# Editing a nanobody against a VapC family toxin

The target is a type II toxin-antitoxin system VapC family toxin from an Acidimicrobiaceae bacterium.

Target sequence: MKFVDTSWWVAWALPDDARHNDALAMSARLGDGERLLTTSLVVGETWTFLRYRDGHRTAVGFLDEVEDFGSVGKLTVHAVTTEEQPRVWRWLRRHNERPYSSVDATSFEVMRARRLREALTFVLRV

Starting nanobody, numbered sequentially along the chain: EVQLVESGGGLVQAGGSLRLFCAASGFTLSKDIMAWLRQAPGKRREWVALITSRGNTAYADSVKDRFTISRDNAKNTVSLQMNSLKPEDTAIYFCARLRLTYYDLWGQGTQVTVSS

A model of the two together, with the target as the first chain:
């Protein structure tokens, strides 16, 4: 199982993104048994970015793919809970080596809790 | 009745060239991401190349600059031009349809053998 963050989703969804071909290559290397995990915050952040950068059609296409992938059991969208918040905020208070978003910190907490060490990403260090 | 059928495999000498074809039936491949994969004896299946509906391409490092993927929408086919072939390219080559991060449709494969 691999985690998927906003940077990868955006690169994959936008043909003009400089990382688009790299995102496609990452997707193509995954085997049929590989399952993906993302969060509700990543989905929301990706939607917002695509909606402002490219438009409604692209943003809807992204949601359609997320739903399709979920329906075939290949993607889990983790609903971020109130029980996770204290650990996420503690992590954010302690880490200033980069300008981490609350979405990034939540992704790290979810990955830690599930013992995930691998991600489809252009920005996260795991 | 949705199918992918590969063709064009065979025996070729090292340094030679070969062109593989993948014909789709029961659907129109022009809106799909199509890929070539290969499986050498005793090895895991590995991705080789892909082409998007918009014509963007990507290649595995081992075949970059030697292989070219292309699509013919009028013939409903995808092809793989393989140049400067090496014995290490010996494998069964598969055409497949990529859905985000999994392949939901596969051909039966075509054998490519590169002799030294």
């Amino acid at each position: 199982m691999k985690f998927v963050d906003t940077s990868w989703w955006v690169a994959w969804a936008l043909p003009d993104d400089a990382r688009h071909n790299d995102a496609l290559a990452m997707s193509a290397r995954l085997g049929d048994g590989e399952r993906l995990l993302t969060t509700s915050l990543v989905v929301g952040e990706t939607w917002t970015f695509l909606r402002y950068r490219d438009g409604h059609r692209t943003a809807v296409g992204f949601l359609d793919e997320v739903e399709d992938f979920g329906s075939v059991g290949k993607l889990t969208v983790h609903a971020v809970t109130t029980e996770e918040q204290p650990r996420v905020w503690r992590w954010l208070r302690r880490h200033n080596e980069r300008p981490y978003s609350s979405v990034d910190a939540t992704s790290f907490e979810v990955m830690r809790a599930r013992r995930l060490r691998e991600a489809l990403t252009f920005v996260l260090r795991v | 009745e949705v199918q992918l059928v590969e063709s064009g495999g065979g025996l070729v000498q090292a340094g030679g060239s070969l062109r593989l074809f993948c014909a789709a039936s029961g659907f129109t491949l022009s809106k799909d991401i199509m890929a070539w994969l290969r499986q050498a004896p005793g090895k895991r299946r590995e991705w080789v190349a892909l082409i998007t509906s918009r014509g963007n391409t990507a290649y595995a490092d081992s075949v970059k600059d030697r292989f070219t993927i292309s699509r013919d929408n009028a013939k409903n086919t995808v092809s793989l031009q393989m140049n400067s072939l090496k014995p290490e390219d010996t494998a069964i080559y598969f055409c497949a349809r990529l859905r985000l991060t999994y392949y939901d449709l596969w051909g039966q494969g075509t054998q490519v053998t590169v002799s030294s």

All structures and binding outcomes here come from computation, and none has been measured.

## The target helix around L24 and A28

Trial 1 makes I33R/A58Q/Y59Q/L98S in the binder. L98 rests on target A28, while I33, A58 and Y59 only graze the target between N21 and R29. Can these positions take polar side chains?

Prediction: The variant ranks far lower than the incumbent, the best design so far, and has no reliable pose. Lost nonpolar contact may contribute, but no single edit can be blamed.

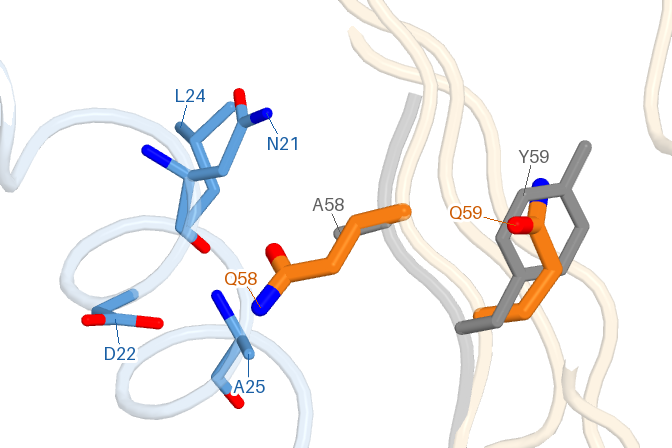
A58Q/Y59Q laid onto the earlier pose near target N21, L24 and A25, with old side chains gray, new ones orange and target residues blue. Dashes in these pictures mark polar contacts in a single prediction; a bond that most other predictions lack is treated as absent in the text.

Trial 2 is L50S/Y102H/Y103F. Binder L50 sits against target L24, and Y102 against target F69, V72 and K74. Y103 lies on target A28 and hydrogen-bonds to its backbone. What comes of shrinking all three?

Prediction: These edits are expected to hurt greatly, and the binding mode becomes uncertain. Serine offers little to a leucine, and phenylalanine lacks tyrosine's hydrogen-bonding hydroxyl, so either could matter.

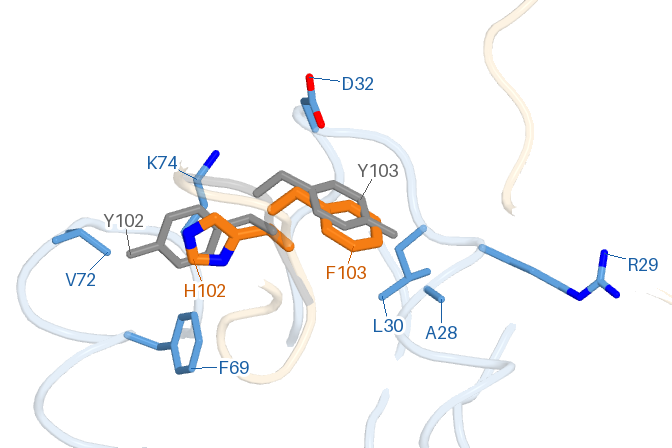
Y102H/Y103F with target A28, D32, F69 and K74.

Trial 3, I33L/L50Q/N56T/L98E, replaces the leucines on target L24 and A28. Binder I33 brushes target L24, and N56 brushes target P15, H20 and N21. Will glutamine and glutamate serve where leucine did?

Prediction: The design ranks much lower, with no dependable placement. Covering nonpolar helix residues with polar groups probably costs hydration without offering bonding partners in return.

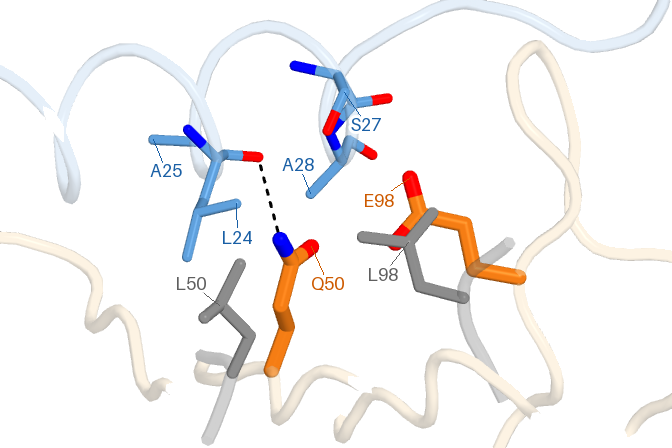
L50Q/L98E with target L24, A25, S27 and A28.

Trial 4 brings A58F/R99S/T101Q. Binder A58 lightly touches target N21 and A25, R99 skims target F69, and T101 nestles among target S27, L30 and L36. How do an added ring, a shorter 99 and a longer 101 fare?

Prediction: Far below the incumbent is where this variant ranks, and its pose is unresolved. Crowding at 58 or 101 is a possible cause.

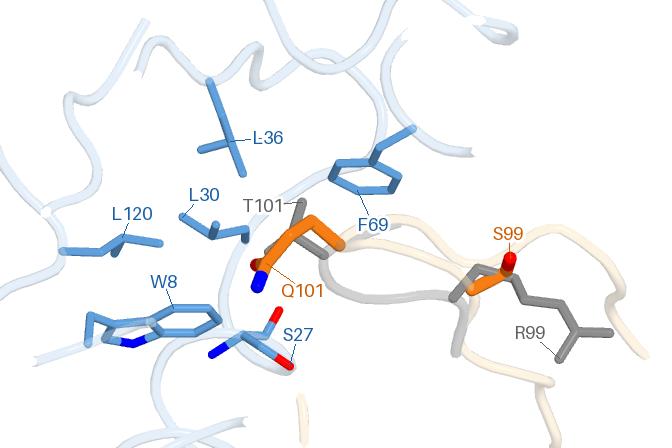
T101Q/R99S laid onto the earlier pose, with target S27, L30, L36 and F69.

## CDR3 and the aromatic pocket

Trial 5 is L50G/Y59V/L100A. Binder L100 sits in a pocket of target W8, W9, W12 and F69, its backbone hydrogen-bonded to target S27. L50 covers target L24, and Y59 grazes target R29. Are smaller residues enough?

Prediction: The set is expected to hurt badly, and no convincing complex emerges. Alanine would leave much of the pocket empty, and glycine would uncover target L24.

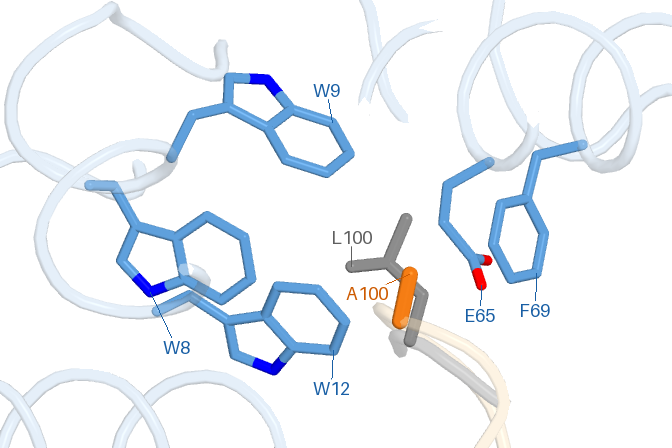
L100A with target W8, W9, W12 and F69.

Trial 6, Y59A/L98R/L100D, trims the tyrosine near target R29 and puts charges in place of the leucines on target A28 and in the pocket. How does this surface receive them?

Prediction: The variant ranks far lower and finds no trustworthy pose. Burying aspartate among aromatic rings is usually costly, which makes L100D a likely contributor.

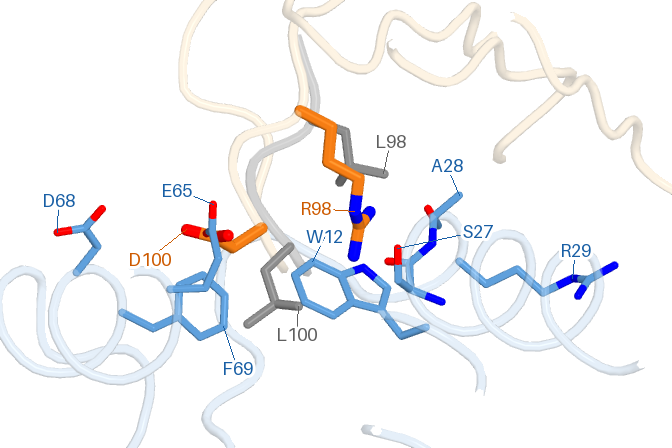
L100D/L98R laid onto the earlier pose, with target W12, S27, A28 and F69.

Trial 7 makes I33L/L50S/L98I/L100F. Binder I33 and L50 face target L24, L98 meets target A28, and L100 occupies the pocket. Does an aromatic pocket suit an aromatic guest?

Prediction: A large drop in rank follows, with the pose in doubt. Phenylalanine may be too bulky, but L50S also appeared in trial 2 and could account for the drop itself.

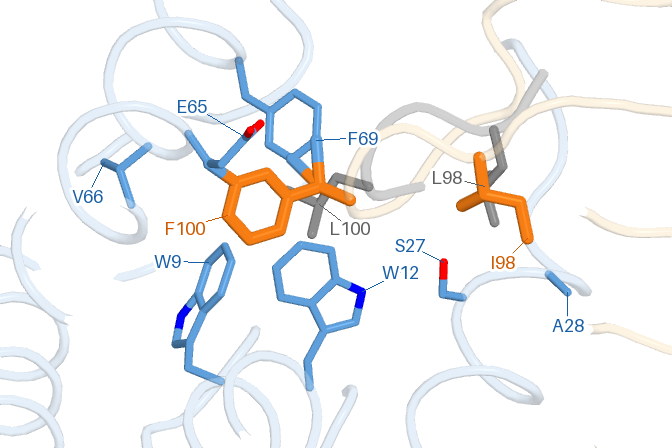
L100F/L98I with target W9, W12, A28 and F69.

Trial 8 is L50M/T101L/Y102D. The outgoing binder residues contact, in turn, target L24, the target S27/L30/L36 patch, and target F69, V72 and K74. What do two longer nonpolar chains and an acid near lysine do?

Prediction: Together they are expected to hurt severely, leaving no credible pose. The chemistry looks compatible, so shape or reach may be at fault, though no contacts are available to confirm it.

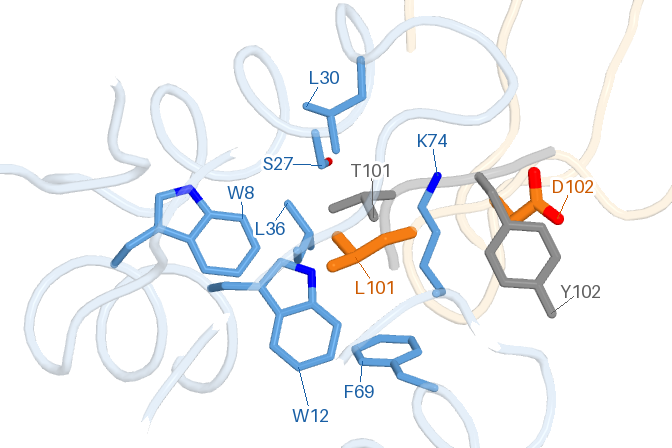
T101L/Y102D with target S27, L30, L36, F69 and K74.

## The rim near target P15, H20 and K74

Trial 9 introduces T52N/R54L/R99T. Binder T52 leans on target L24, R54 leans on target P15, and R99 just reaches target F69. What happens when both arginines go and 52 gains an amide?

Prediction: The design ranks plainly lower. N52 adds a hydrogen bond to target H20, L54 stays on target P15, and T99 grazes target E65 and F69. However, binder T101 loses target L36 and Y102 loses target V72. Looser CDR3 packing may outweigh the new bond.

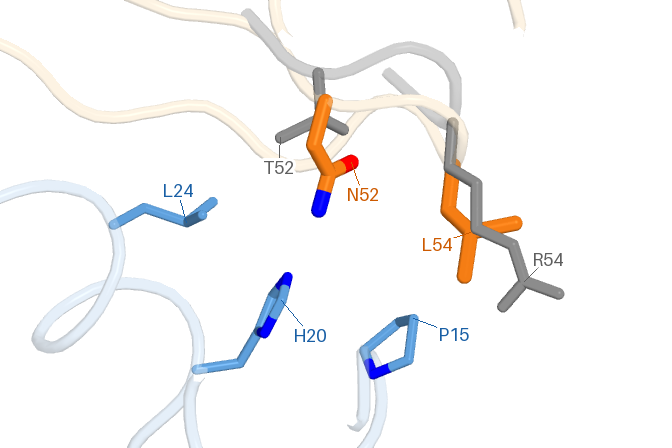
T52N/R54L with target P15, H20 and L24.

Trial 10 is M34I/T101I/Y102E. Binder M34 has no steady target contact, T101 meets target S27, L30 and L36, and Y102 lies against target F69, V72 and K74. Is a ring worth trading for a charge?

Prediction: This variant ranks higher and becomes the incumbent, carrying all three edits forward. E102 forms a salt bridge with target K74, I101 keeps threonine's packing partners, and I34 stays off the target. Binder R45 gains a salt bridge to target D32, while Y103 loses its backbone bond to that residue. Binder N56 now packs against target H20, and the T57 backbone bonds to target N21. Charge pairing plausibly helps, with glutamate reaching farther than trial 8's aspartate, but no edit is isolated.

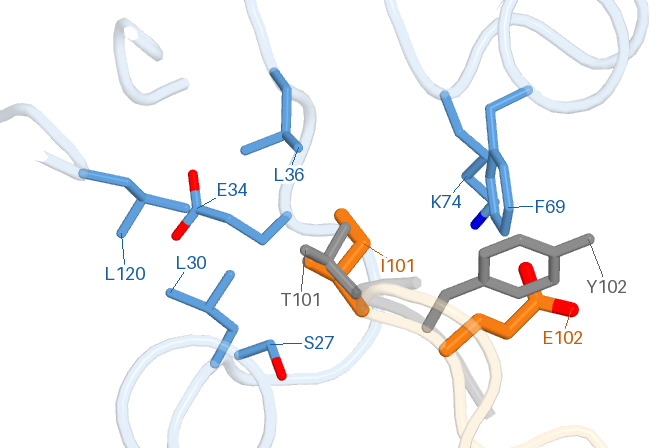
T101I/Y102E with target S27, L30, L36 and K74.

Trial 11 makes I33F/N56Y. Binder I33 is in slight contact with target L24, and N56 now hydrogen-bonds to target H20 and the backbone of target P15. What do two aromatic rings bring?

Prediction: They are expected to hurt substantially, and the placement is no longer reliable. Tyrosine probably cannot reproduce asparagine's short-range bonds, and either ring might crowd the helix.

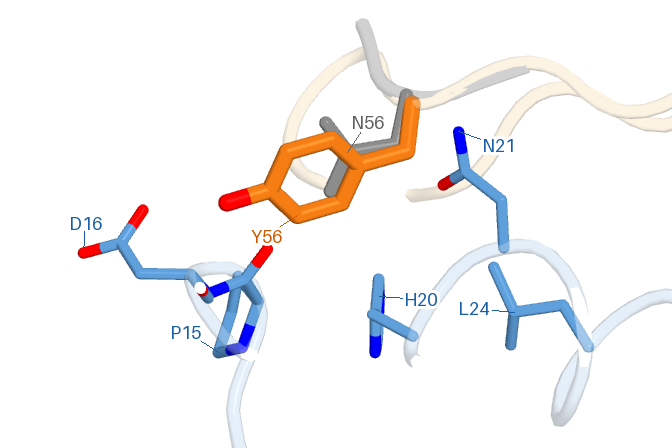
N56Y laid onto the earlier pose, with target P15, H20, N21 and L24.

## CDR2 and CDR3 across the helix

Trial 12 is N56M/T57N/R99M/L100T. Binder N56 bonds to target P15 and H20, and the T57 backbone to target N21. R99 now forms salt bridges with target E65 and D68, and L100 fills the pocket. Can polarity be redistributed this way?

Prediction: The result ranks far lower. M56 packs on target N21 without the old bonds, N57 only brushes it, and M99 has no salt bridges. T100 still touches the aromatic residues and adds a hydrogen bond to target E65. Poorer pocket filling and lost polar contacts could both contribute.

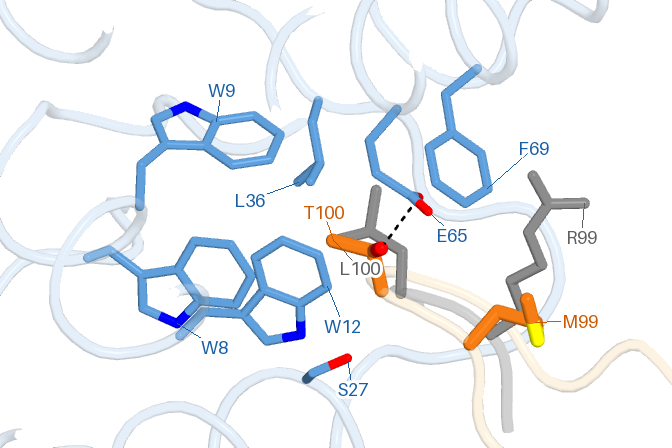
L100T/R99M with target W8, W9, W12, E65 and F69.

Trial 13, L50I/L100S/I101L/Y103F, alters the binder residues on target L24, in the pocket, on the target S27/L30/L36 patch and on target A28. Two edits merely swap isomers, and the others remove leucine's bulk and tyrosine's hydroxyl. How much does that matter?

Prediction: The combination is expected to hurt heavily, and no pose can be trusted. Serine in the pocket is a natural suspect, so this says little about the isomer swaps.

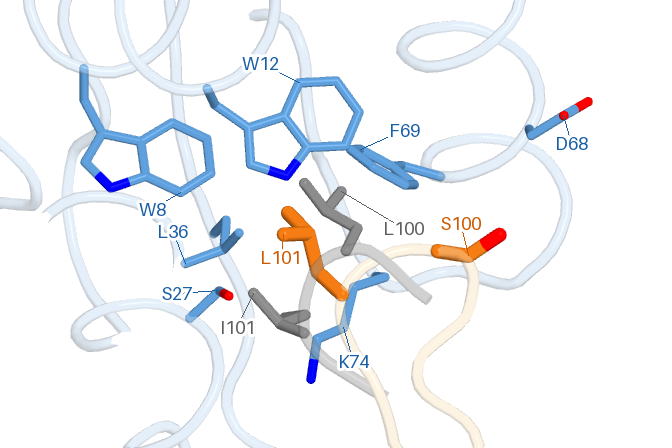
I101L/L100S with target W8, W12, S27, L36 and F69.

Trial 14 makes R54A/A58V. Binder R54 packs against target P15 and now has a salt bridge to target D16, while A58 scarcely meets target N21 and A25. What follows from shrinking one and enlarging the other?

Prediction: The pair ranks higher, and both edits enter the incumbent. V58 packs against target N21 and L24. A54 only grazes target P15, and binder T57 loses its bond to target N21. Valine probably fills a small gap, where the earlier glutamine and phenylalanine may have been too large, and the exposed salt bridge may have been worth little.

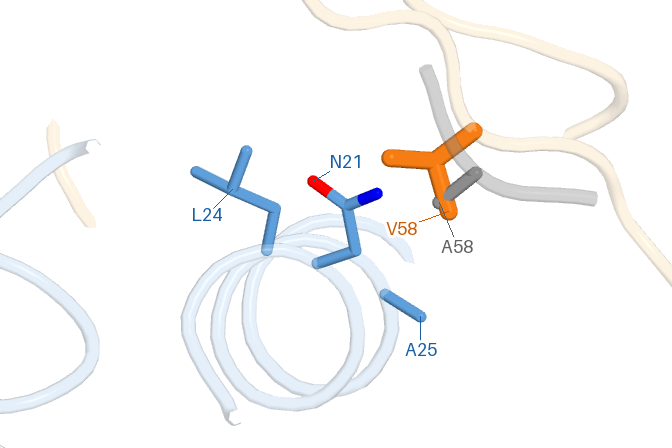
A58V with target N21, L24 and A25.

Trial 15 is T28N/T52S/R99K/I101T. Binder T28 makes no lasting target contact, and T52 rests on target L24. R99 pairs with target E65 and D68 and lies on F69, while I101 meets target L30, E34 and L36. How does a return to threonine fare in this company?

Prediction: The edits are expected to help, and all four pass into the new incumbent. T101 packs against target S27 and L30 and hydrogen-bonds to the backbone of target E34, and binder A54 settles onto target P15. N28 stays clear, while S52 and K99 make only glancing contact. The new bond may help, but the contacts do not explain why losing the salt bridges is tolerated.

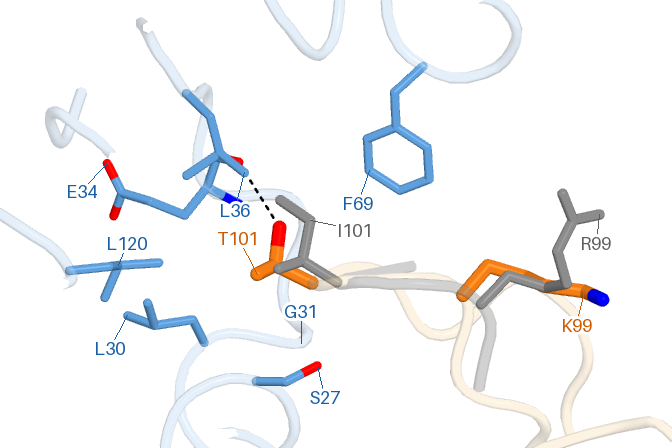
I101T/R99K with target S27, L30, E34 and F69.

## The pocket and the target loop around G31

Trial 16 brings T57N/L100V/E102I/Y103N. Binder T57 grazes target N21, L100 touches the aromatic pocket and target L36, and E102 pairs with target K74. Y103 packs on target A28 and G31 and bonds to both backbones. Can more compact residues do these jobs?

Prediction: The variant ranks much lower. V100 loses target W9 and L36, and I102 touches target F69 and K74 without a salt bridge. N103 has only a backbone bond to target D32, and N57 still grazes target N21. The losses along CDR3 probably add up.

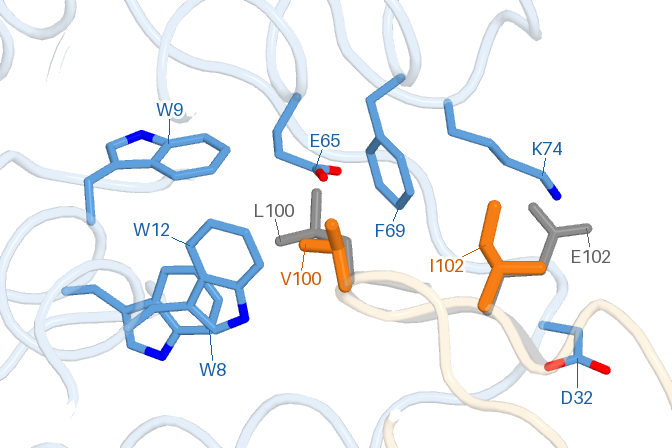
L100V/E102I with target W8, W9, W12, F69 and K74.

Trial 17 is L98V/K99R/L100S/Y103R. Binder L98 lies on target S27 and A28, K99 skims target F69, L100 holds the pocket, and Y103 covers target A28 and G31. Can polar bonds stand in for packing?

Prediction: A large fall in rank results. S100 bonds to target E65 but loses target L36 and F69. R103 forms a salt bridge with target D32 and bonds to the target L30 backbone, leaving A28. R99 packs on target F69, while V98 retains only faint contact. The new bonds apparently cannot repay the lost packing.

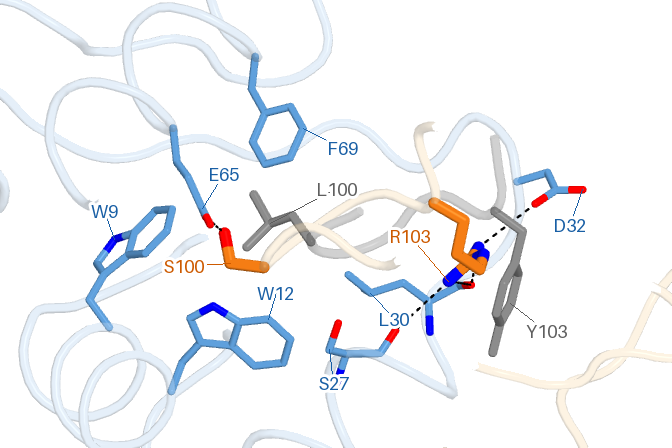
L100S/Y103R with target W9, W12, L30, D32 and E65.

Trial 18 makes L50F/L98P/L100A, replacing the binder leucines on target L24, on target S27 and A28, and in the pocket. Will other nonpolar residues do?

Prediction: These edits are expected to hurt greatly, and the pose is undetermined. Proline may distort CDR3, alanine likely underfills the pocket, and phenylalanine may crowd target L24.

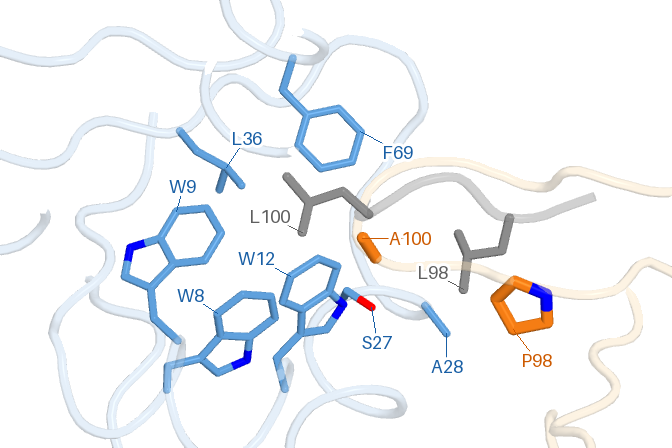
L100A/L98P with target W8, W9, W12, S27 and A28.

## What the target asks of a binder

The best design is the incumbent from trial 15. It ranks far higher than the start, has a confidently predicted interface, and carries T28N/M34I/T52S/R54A/A58V/R99K/Y102E, with 101 back at threonine.

Final sequence: EVQLVESGGGLVQAGGSLRLFCAASGFNLSKDIIAWLRQAPGKRREWVALISSAGNTVYADSVKDRFTISRDNAKNTVSLQMNSLKPEDTAIYFCARLKLTEYDLWGQGTQVTVSS

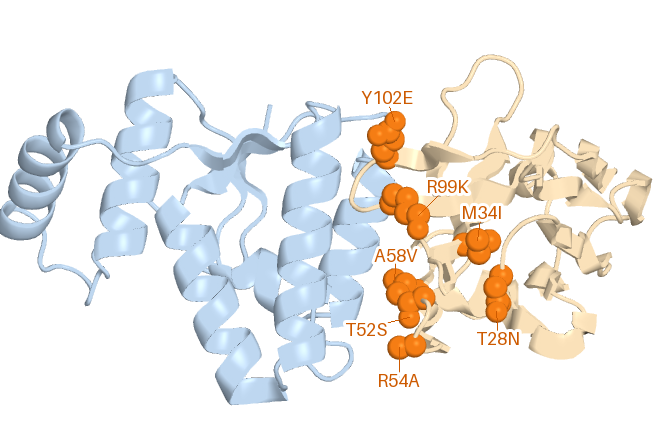
The final complex, with the target pale blue, the binder pale orange and side chains that differ from the start as orange spheres.

The predictions favor a nonpolar core: binder L100 in the pocket of target W8, W9, W12, L36 and F69, L50 on target L24, and L98 on target S27 and A28. Binder W47, never edited, covers target A25, A28 and R29, and Y103 combines packing with hydrogen bonds at target A28 and G31. Every variant altering 50, 98, 100 or 103 ranks far lower, although each carries other edits too.

Around that core, the predictions favor modest side chains in the binder: valine at 58 against target N21 and L24, asparagine at 56 beside target H20 and N21, and a beta-branched threonine or isoleucine at 101. At 102 they favor glutamate facing target K74. They argue against small or polar residues in the pocket, bulky rings along the helix, and trading core packing for extra hydrogen bonds or salt bridges.